# Side-chain fit between a nanobody and an ASCH domain

The site considered here, on an ASCH domain-containing protein from Bacteroidota, poses a problem of mixed chemistry. Its helices and loops present aromatic and aliphatic side chains among charged groups and exposed backbone, so a binder must cover the greasy surface without stranding polar atoms. The structures and binding outcomes below are all computed, with no measurement behind them.

Target sequence: MKALSIKQPWASLIAYGIKDIENRTWKTKFRGRIYIHASGKPSFNNLTLGLSNDQIDYVFLKTEFPLLTKDIFYSKSAIIGEVDIVDCMINHPSIWAEKTETSAGYPIKHIIYNWVLANAVIYDEPILNVKGKLSLWEYETVL

Starting nanobody: QVQLVESGGGLVQPGRSLRLSCAASGYSLSHFPMAWYRQAPGKQRELVASIGVSGTTKYADSVKGRFTISRDNGKNTVYLQMNSLKPEDTAVYYCNVLFLDYWGQGTQVTVSS

Predicted complex (target, then binder):
């Protein structure tokens, strides 16, 4: 089954069903189930989660007590769950969707594709010690 | 460099009230959910109350209806109003920036006859 390597906190936010978009600079025609792989390096530190205020508040509202700790973001180099890729578009209305500027006047634009996700599942027992790869990559499990 | 300083702890009789304050310096708290934790002797630290960026609050079942968390972003301060205090509330109380590893030094609350 295909896997996608994602930095924390975004990998866990997807696996918990909180984040419904994965933002990439490349589009995909793939539709179907993937493993969520938490990469070895997080994108956050002791000063920031790398989220906007609206996103932080959304996470707070969606996270049940007592899961309001950083511990939910500590999984790394692991397959932590599964999710469906159901669409790929630009300028999705989700608070998780990074926007592509669509103004007249300039020939060069930075396109950000919003991979639309659904039916996320987090594992009780993550598959540990898994090295990530670029893009969508094949992971073979004994399960 | 973020510093969180708790104050307002003390010794009180059961049924009394205390108000804890958590003042921050070196960083604005207005962009973060905030929490109060407590740790009784020989026990693990537990989450007591939390407040979101927009002011939504959450409470542990053991304190719901008795404790109120609030924030004043103009003073860069978070509060915990503790009413109807019980001996079980005896602990060191800590302020924390949720989802980040910033902690105060704690303030002692002791509820005893």
């Amino acid at each position: 089954m295909k896997a996608l390597s994602i930095k924390q906190p975004w990998a866990s936010l997807i696996a918990y069903g909180i984040k419904d978009i994965e933002n990439r600079t490349w589009k995909t025609k793939f539709r179907g189930r993937i493993y969520i792989h938490a990469s070895g390096k997080p994108s956050f530190n002791n000063l920031t989660l790398g989220l906007s205020n609206d996103q932080i508040d959304y996470v707070f509202l969606k996270t049940e007590f007592p899961l309001l700790t950083k511990d939910i973001f500590y999984s790394k180099s692991a397959i932590i769950g599964e999710v469906d890729i159901v669409d790929c578009m630009i300028n999705h209305p989700s608070i998780w969707a990074e926007k592509t500027e669509t103004s007249a006047g300039y020939p060069i634009k930075h396109i950000i594709y919003n991979w639309v996700l659904a039916n996320a599942v987090i594992y009780d027992e993550p598959i540990l010690n898994v090295k990530g790869k670029l893009s969508l990559w094949e992971y073979e499990t004994v399960l | 460099q973020v510093q969180l300083v708790e104050s307002g702890g003390g010794l009180v009789q059961p049924g009394r009230s205390l108000r804890l304050s958590c003042a921050a310096s070196g960083y604005s708290l207005s962009h973060f959910p905030m929490a109060w934790y407590r740790q009784a002797p020989g026990k693990q630290r537990e989450l007591v109350a939390s407040i979101g960026v927009s002011g939504t609050t959450k409470y542990a079942d053991s304190v719901k209806g008795r404790f109120t968390i609030s924030r004043d972003n103009g003073k860069n301060t978070v509060y915990l109003q503790m009413n109807s205090l019980k001996p079980e509330d005896t602990a060191v109380y800590y302020c924390n920036v949720l989802f980040l590893d910033y902690w105060g030094q704690g303030t002692q609350v002791t509820v005893s006859s």

Residues are numbered sequentially along each chain, not by an antibody scheme. Initially, the binder's CDR1 and CDR2 meet the target helix bearing Asn53, Asp57 and Phe60, while CDR3 reaches target Leu49, Leu68 and Phe73. Each mutant is made from, and compared with, the best design so far.

## CDR3 and the surface around target Leu68

For Gly52Pro with Asp101Lys, the model expects binding to fall sharply. Beforehand, binder Gly52 grazes target Asp57 and Phe60, and binder Asp101 lies against target Lys70; the mutant cannot be placed reliably. Proline may distort CDR2, and lysine may set like charges together, but the two effects cannot be separated.

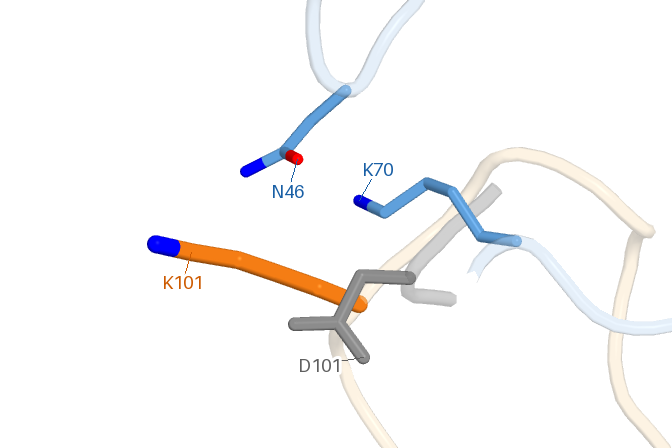
Asp101Lys is laid onto the earlier pose near target Asn46 and Lys70, with the old side chain gray, the new one orange and target residues blue. Throughout, dashed lines are the polar contacts of just the one model drawn; only those that persist from model to model count as bonds in the text.

Pro33Ala with Phe99Trp probably improves binding, according to the model. Binder Trp99 keeps the phenylalanine's contacts with target Leu49, Val59, Leu68 and Phe73 and adds Phe60, suggesting that the larger indole fills this hydrophobic patch better. Binder Ala33 draws back from target Ile56 and Phe60, while binder Val53 gains contact with that isoleucine and Tyr102 loses target Asn46 and Leu47. Both substitutions are carried forward.

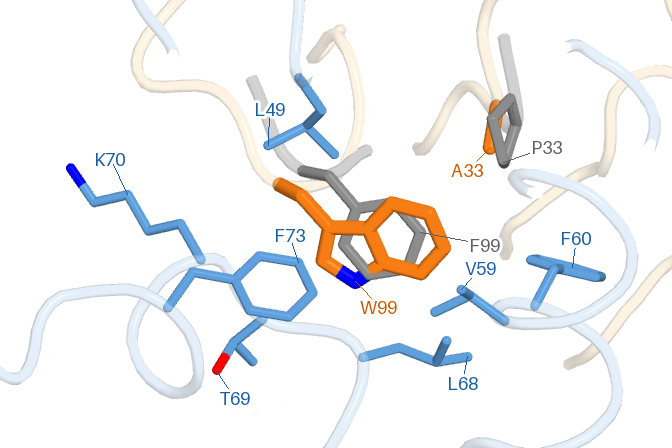
Phe99Trp and Pro33Ala are shown with target residues including Leu49, Phe60, Leu68 and Phe73.

The predicted outcome of His31Asp with Trp99Thr is a large loss of engagement. No dependable complex emerges. Binder His31 otherwise hydrogen-bonds to target Asn53, and threonine is presumably too small and polar to cover the patch beneath the indole, so either change could be responsible.

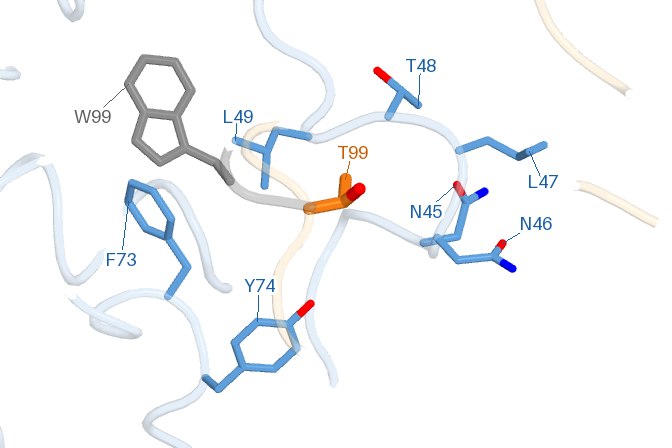
Trp99Thr is shown with target residues including Leu47, Leu49 and Phe73.

For the Thr56Trp and Trp99Ile mutant, modelled binding deteriorates severely. Its position on the target is again uncertain. Isoleucine preserves hydrophobicity without the ring's breadth, while tryptophan may crowd target Phe60 and Leu61, where binder Thr56 rests.

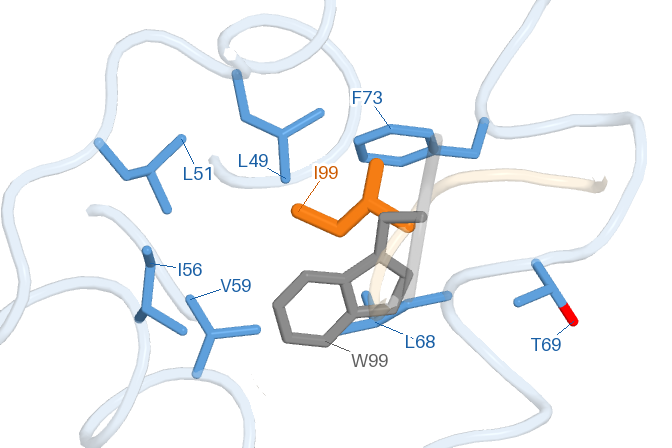
Trp99Ile is shown with target residues including Leu49, Val59, Leu68 and Phe73.

## The target helix and its flanking loops

With Phe32Leu, Val53Ile and Thr56Ala, predicted binding appears enhanced. Like valine, binder Ile53 touches target Asn53 and Ile56 and bonds through its backbone to Asp57; its extra carbon may improve the fit. Binder Leu32 recedes from target Leu47, and binder Ala56 gives up target Leu61, whose backbone now accepts a hydrogen bond from binder Lys58. All three substitutions are kept, though none can be credited alone.

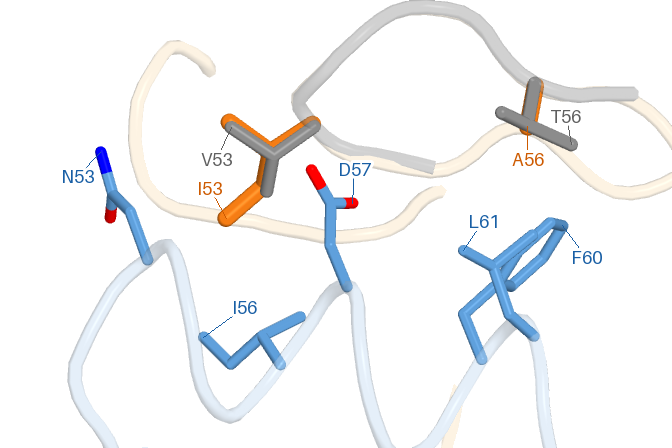
Val53Ile and Thr56Ala are shown with target Asn53, Ile56, Asp57, Phe60 and Leu61.

For Ile51Trp, Lys58Thr and Leu98Tyr, computed binding is much lower. The model finds no convincing arrangement. Threonine probably cannot reach the backbone carbonyls of target Phe60, Leu61 and Thr63 as lysine does. Added bulk at binder positions 51 and 98, both near target Phe60, may also interfere.

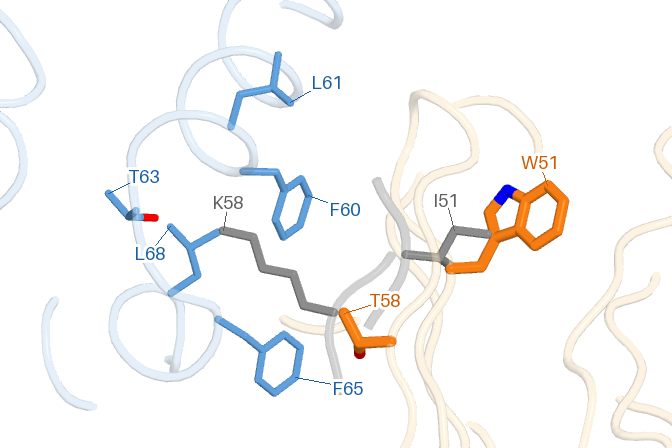
Lys58Thr and Ile51Trp are shown with target Phe60, Leu61, Thr63, Phe65 and Leu68.

Ile53Leu, Ala56Thr and Trp99Phe are together predicted to impair binding. Binder Leu53 keeps the same partners and Thr56 regains target Leu61, but binder Phe99 falls short of target Phe60. This is consistent with a preference for tryptophan, without isolating it.

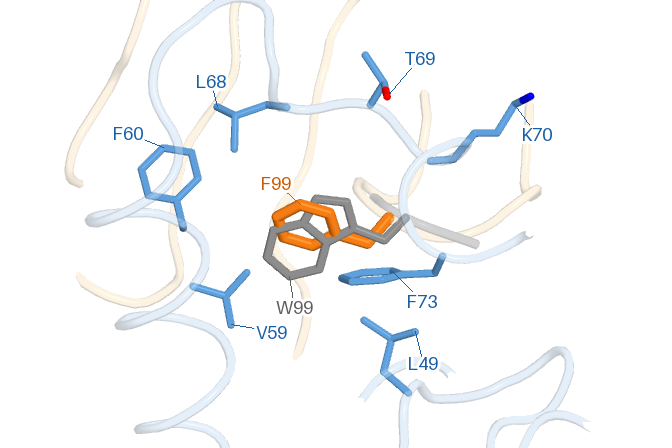
Trp99Phe is shown with target residues including Leu49, Phe60, Leu68 and Phe73.

The modelled outcome of Ala33Ser, Ile51Val and Tyr102Asn is a loss of engagement. Binder positions 33 and 51 remain marginal contacts. The tyrosine, which in the best design so far again leans on target Asn46 and Leu47, gives way to an asparagine with no lasting partner. Binder Trp99 and Leu100 also lose target Phe60 and Phe44, respectively, suggesting a wider loosening of CDR3.

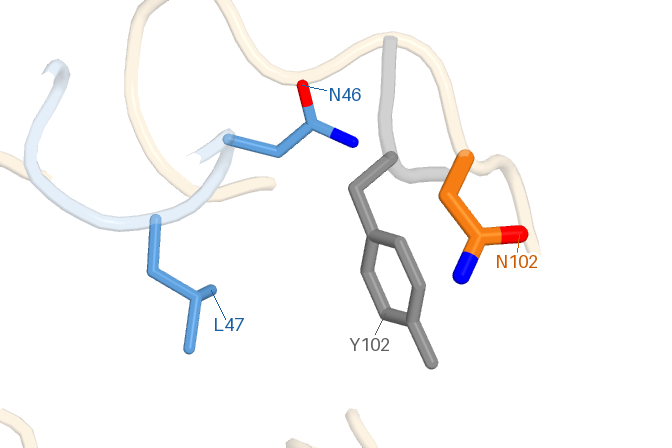
Tyr102Asn is shown with target Asn46 and Leu47.

For Gly52Val with Lys58Phe, the model expects binding to fall steeply. No reliable pose remains to inspect. Phenylalanine cannot donate the lysine's hydrogen bonds to the target backbone, and branched valine may be too wide for the space beside target Asp57 and Phe60.

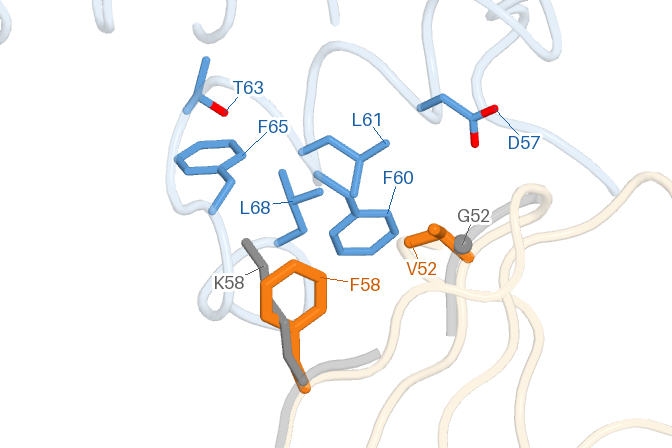
Lys58Phe and Gly52Val are shown with target residues including Asp57, Phe60, Leu61 and Thr63.

## The edges at target Phe44 and Asn53

Gly52Ala with Leu100Thr is predicted to improve binding. The new methyl of binder Ala52 settles against target Phe60. Binder Thr100 retains target Leu47 but relinquishes Phe44, Thr48 and Leu49, while binder Asp101 gains a backbone-to-backbone hydrogen bond with target Phe44, perhaps because the smaller neighbour lets the chains approach. Binder Tyr37 and Val97 also pick up target Thr69 and Leu47, respectively. Both substitutions are retained.

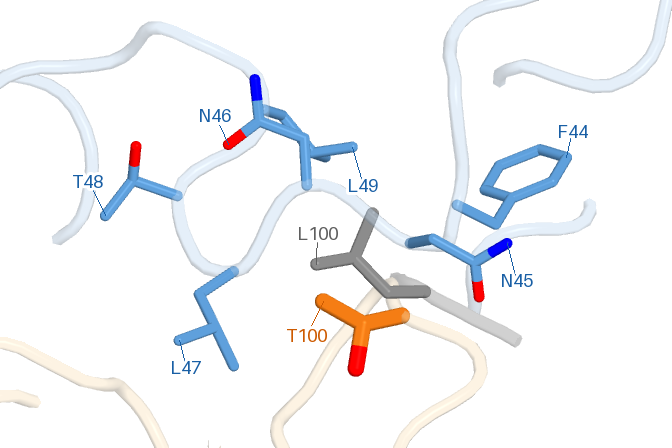
Leu100Thr is shown with the target loop from Phe44 to Leu49.

Ile53Met with Tyr102Phe brings a predicted loss of engagement. Methionine adds contact with target Asp57, but the side chain of binder Ser54 loses its hydrogen bond to that residue. Phenylalanine stays against target Asn45 and Leu47 yet lacks the hydroxyl that bonds to the Asn45 backbone. Either polar loss could matter.

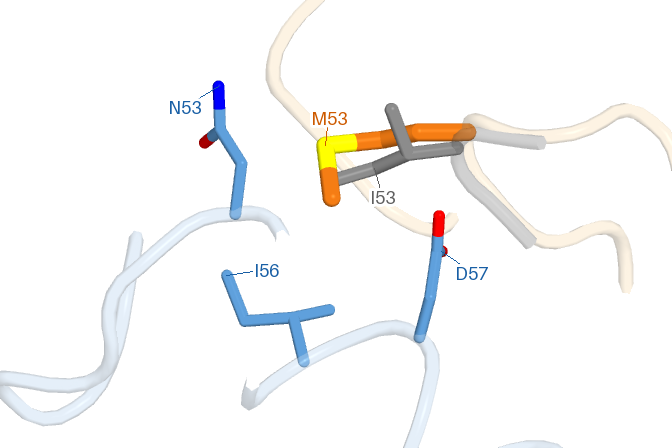
Ile53Met is shown with target Asn53, Ile56 and Asp57.

For the Ile53Val, Tyr59Arg and Thr100Ile mutant, computed binding deteriorates. Each substituted residue keeps its partners, so direct contacts explain little. Binder Asp101, however, loses its backbone bond to target Phe44, which fits the idea that a bulkier residue at binder position 100 hinders this pairing.

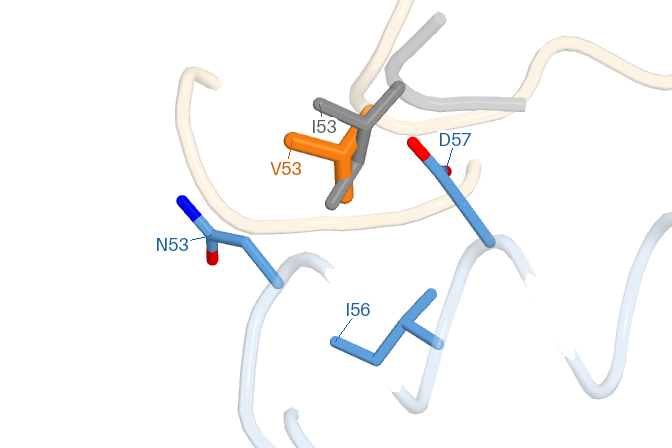
Ile53Val is shown with target Asn53, Ile56 and Asp57.

## Around target Phe60 and Phe65

With Ala52Gln, Thr57Val and Thr100Gly, modelled binding appears greatly diminished. The mutant has no trustworthy placement. Glutamine may overfill the space that alanine occupies against target Phe60, a ring that binder Thr57 only skims. Glycine removes the side chain facing target Leu47 and may make CDR3 too flexible.

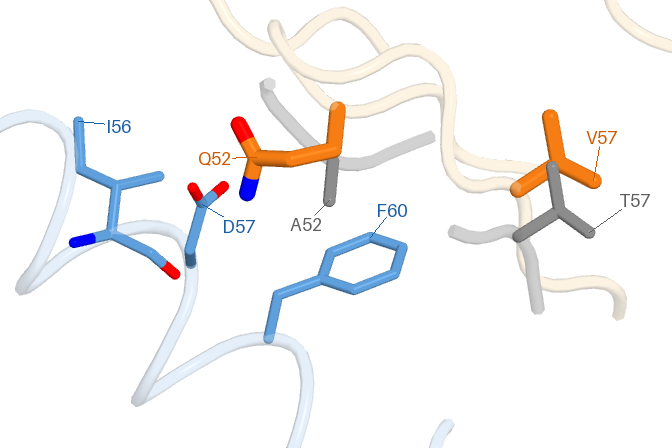
Ala52Gln and Thr57Val are shown with target Ile56, Asp57 and Phe60.

For Tyr59Trp with Leu98Met, predicted binding is essentially steady. Either ring at binder position 59 merely brushes target Phe65. Methionine keeps target Phe60 and adds Leu68, whose backbone now bonds to binder Trp99. These additions bring no evident advantage, and neither substitution is kept.

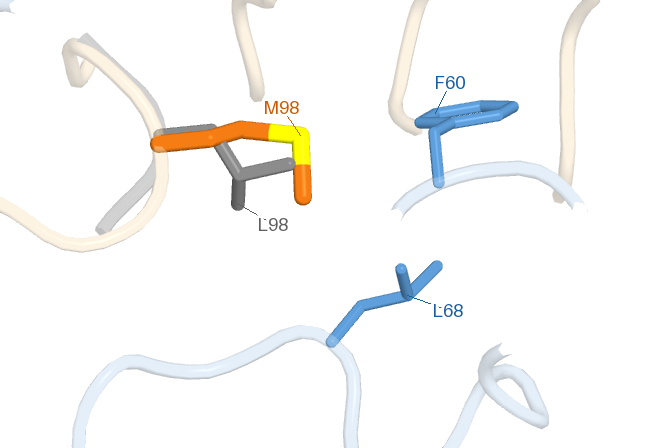
Leu98Met is shown with target Phe60 and Leu68.

For Ile53Trp, Ser54Gly and Tyr59Arg, the model expects binding to fall. The tryptophan trades hydrophobic target Ile56 for charged Asp57, plausibly a poorer match, and glycine removes the hydroxyl that bonds to this aspartate. The backbone hydrogen bonds survive, and binder Arg59 remains at the fringe of target Phe65.

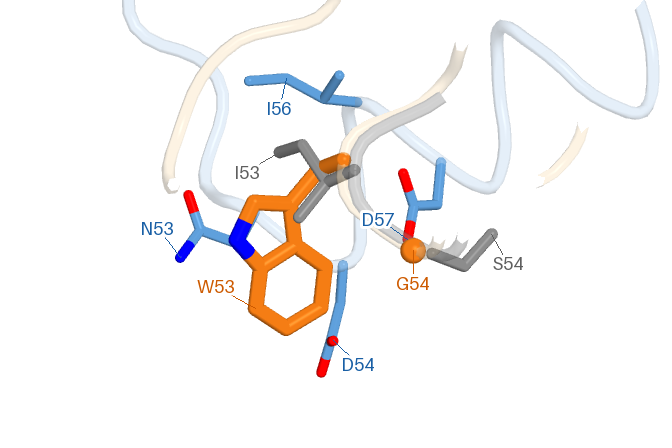
Ile53Trp and Ser54Gly are shown with target Asn53, Asp54, Ile56 and Asp57.

Ala33Gly, Lys58Trp and Tyr59Met are expected to impair binding severely. The model cannot settle on a complex. Binder Ala33 and Tyr59 have only glancing contacts to lose, with target Ile56 and Phe65, so removal of the lysine's hydrogen bonds is a plausible, though unproven, cause.

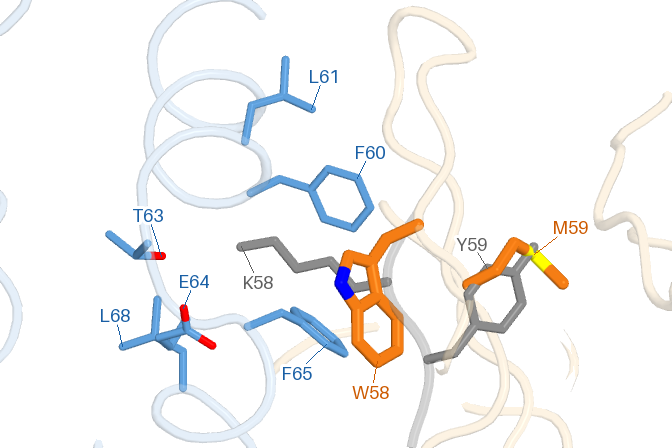
Lys58Trp and Tyr59Met are shown with target residues including Phe60, Leu61, Thr63 and Phe65.

## The interface as a whole

The best design overall carries Phe32Leu, Pro33Ala, Gly52Ala, Val53Ile, Thr56Ala, Phe99Trp and Leu100Thr, and is predicted to bind far better than the starting nanobody.

Final sequence: QVQLVESGGGLVQPGRSLRLSCAASGYSLSHLAMAWYRQAPGKQRELVASIAISGATKYADSVKGRFTISRDNGKNTVYLQMNSLKPEDTAVYYCNVLWTDYWGQGTQVTVSS

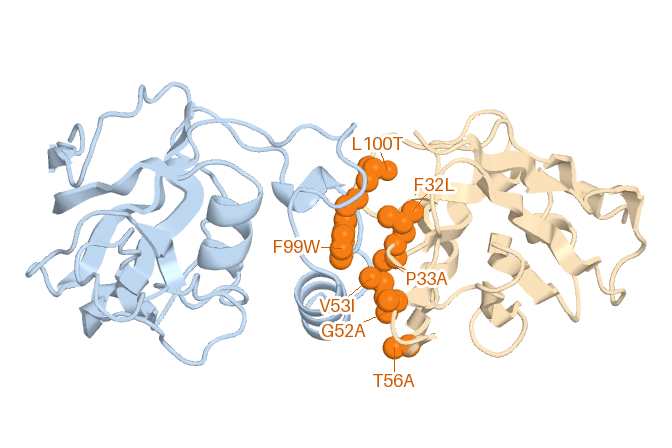
The final complex is shown with the target pale blue, the binder pale orange and side chains that differ from the start as orange spheres.

The predictions favor a binder that surrounds target Phe60 and Leu68 with nonpolar surface and satisfies the polar groups nearby. Binder Trp99 supplies a broad aromatic face, beside leucine or methionine at position 98, and Lys58 reaches the backbone of target Phe60, Leu61 and Thr63. Along the helix, the favored binder residues are a small alanine at 52, isoleucine at 53, and a serine at 54 that bonds to target Asp57. Against the target loop from Phe44 to Leu47, they are a compact Thr100 and a Tyr102 with both ring and hydroxyl, while Asp101 pairs with the loop's backbone and forms a salt bridge with target Lys70.

The predictions disfavor mutants with a nonaromatic residue at binder position 99, anything larger than alanine at 52, a replacement for Lys58, a positive charge at 101, or no hydroxyl at 54 or 102. Because every mutant combines substitutions, each of these preferences remains an inference.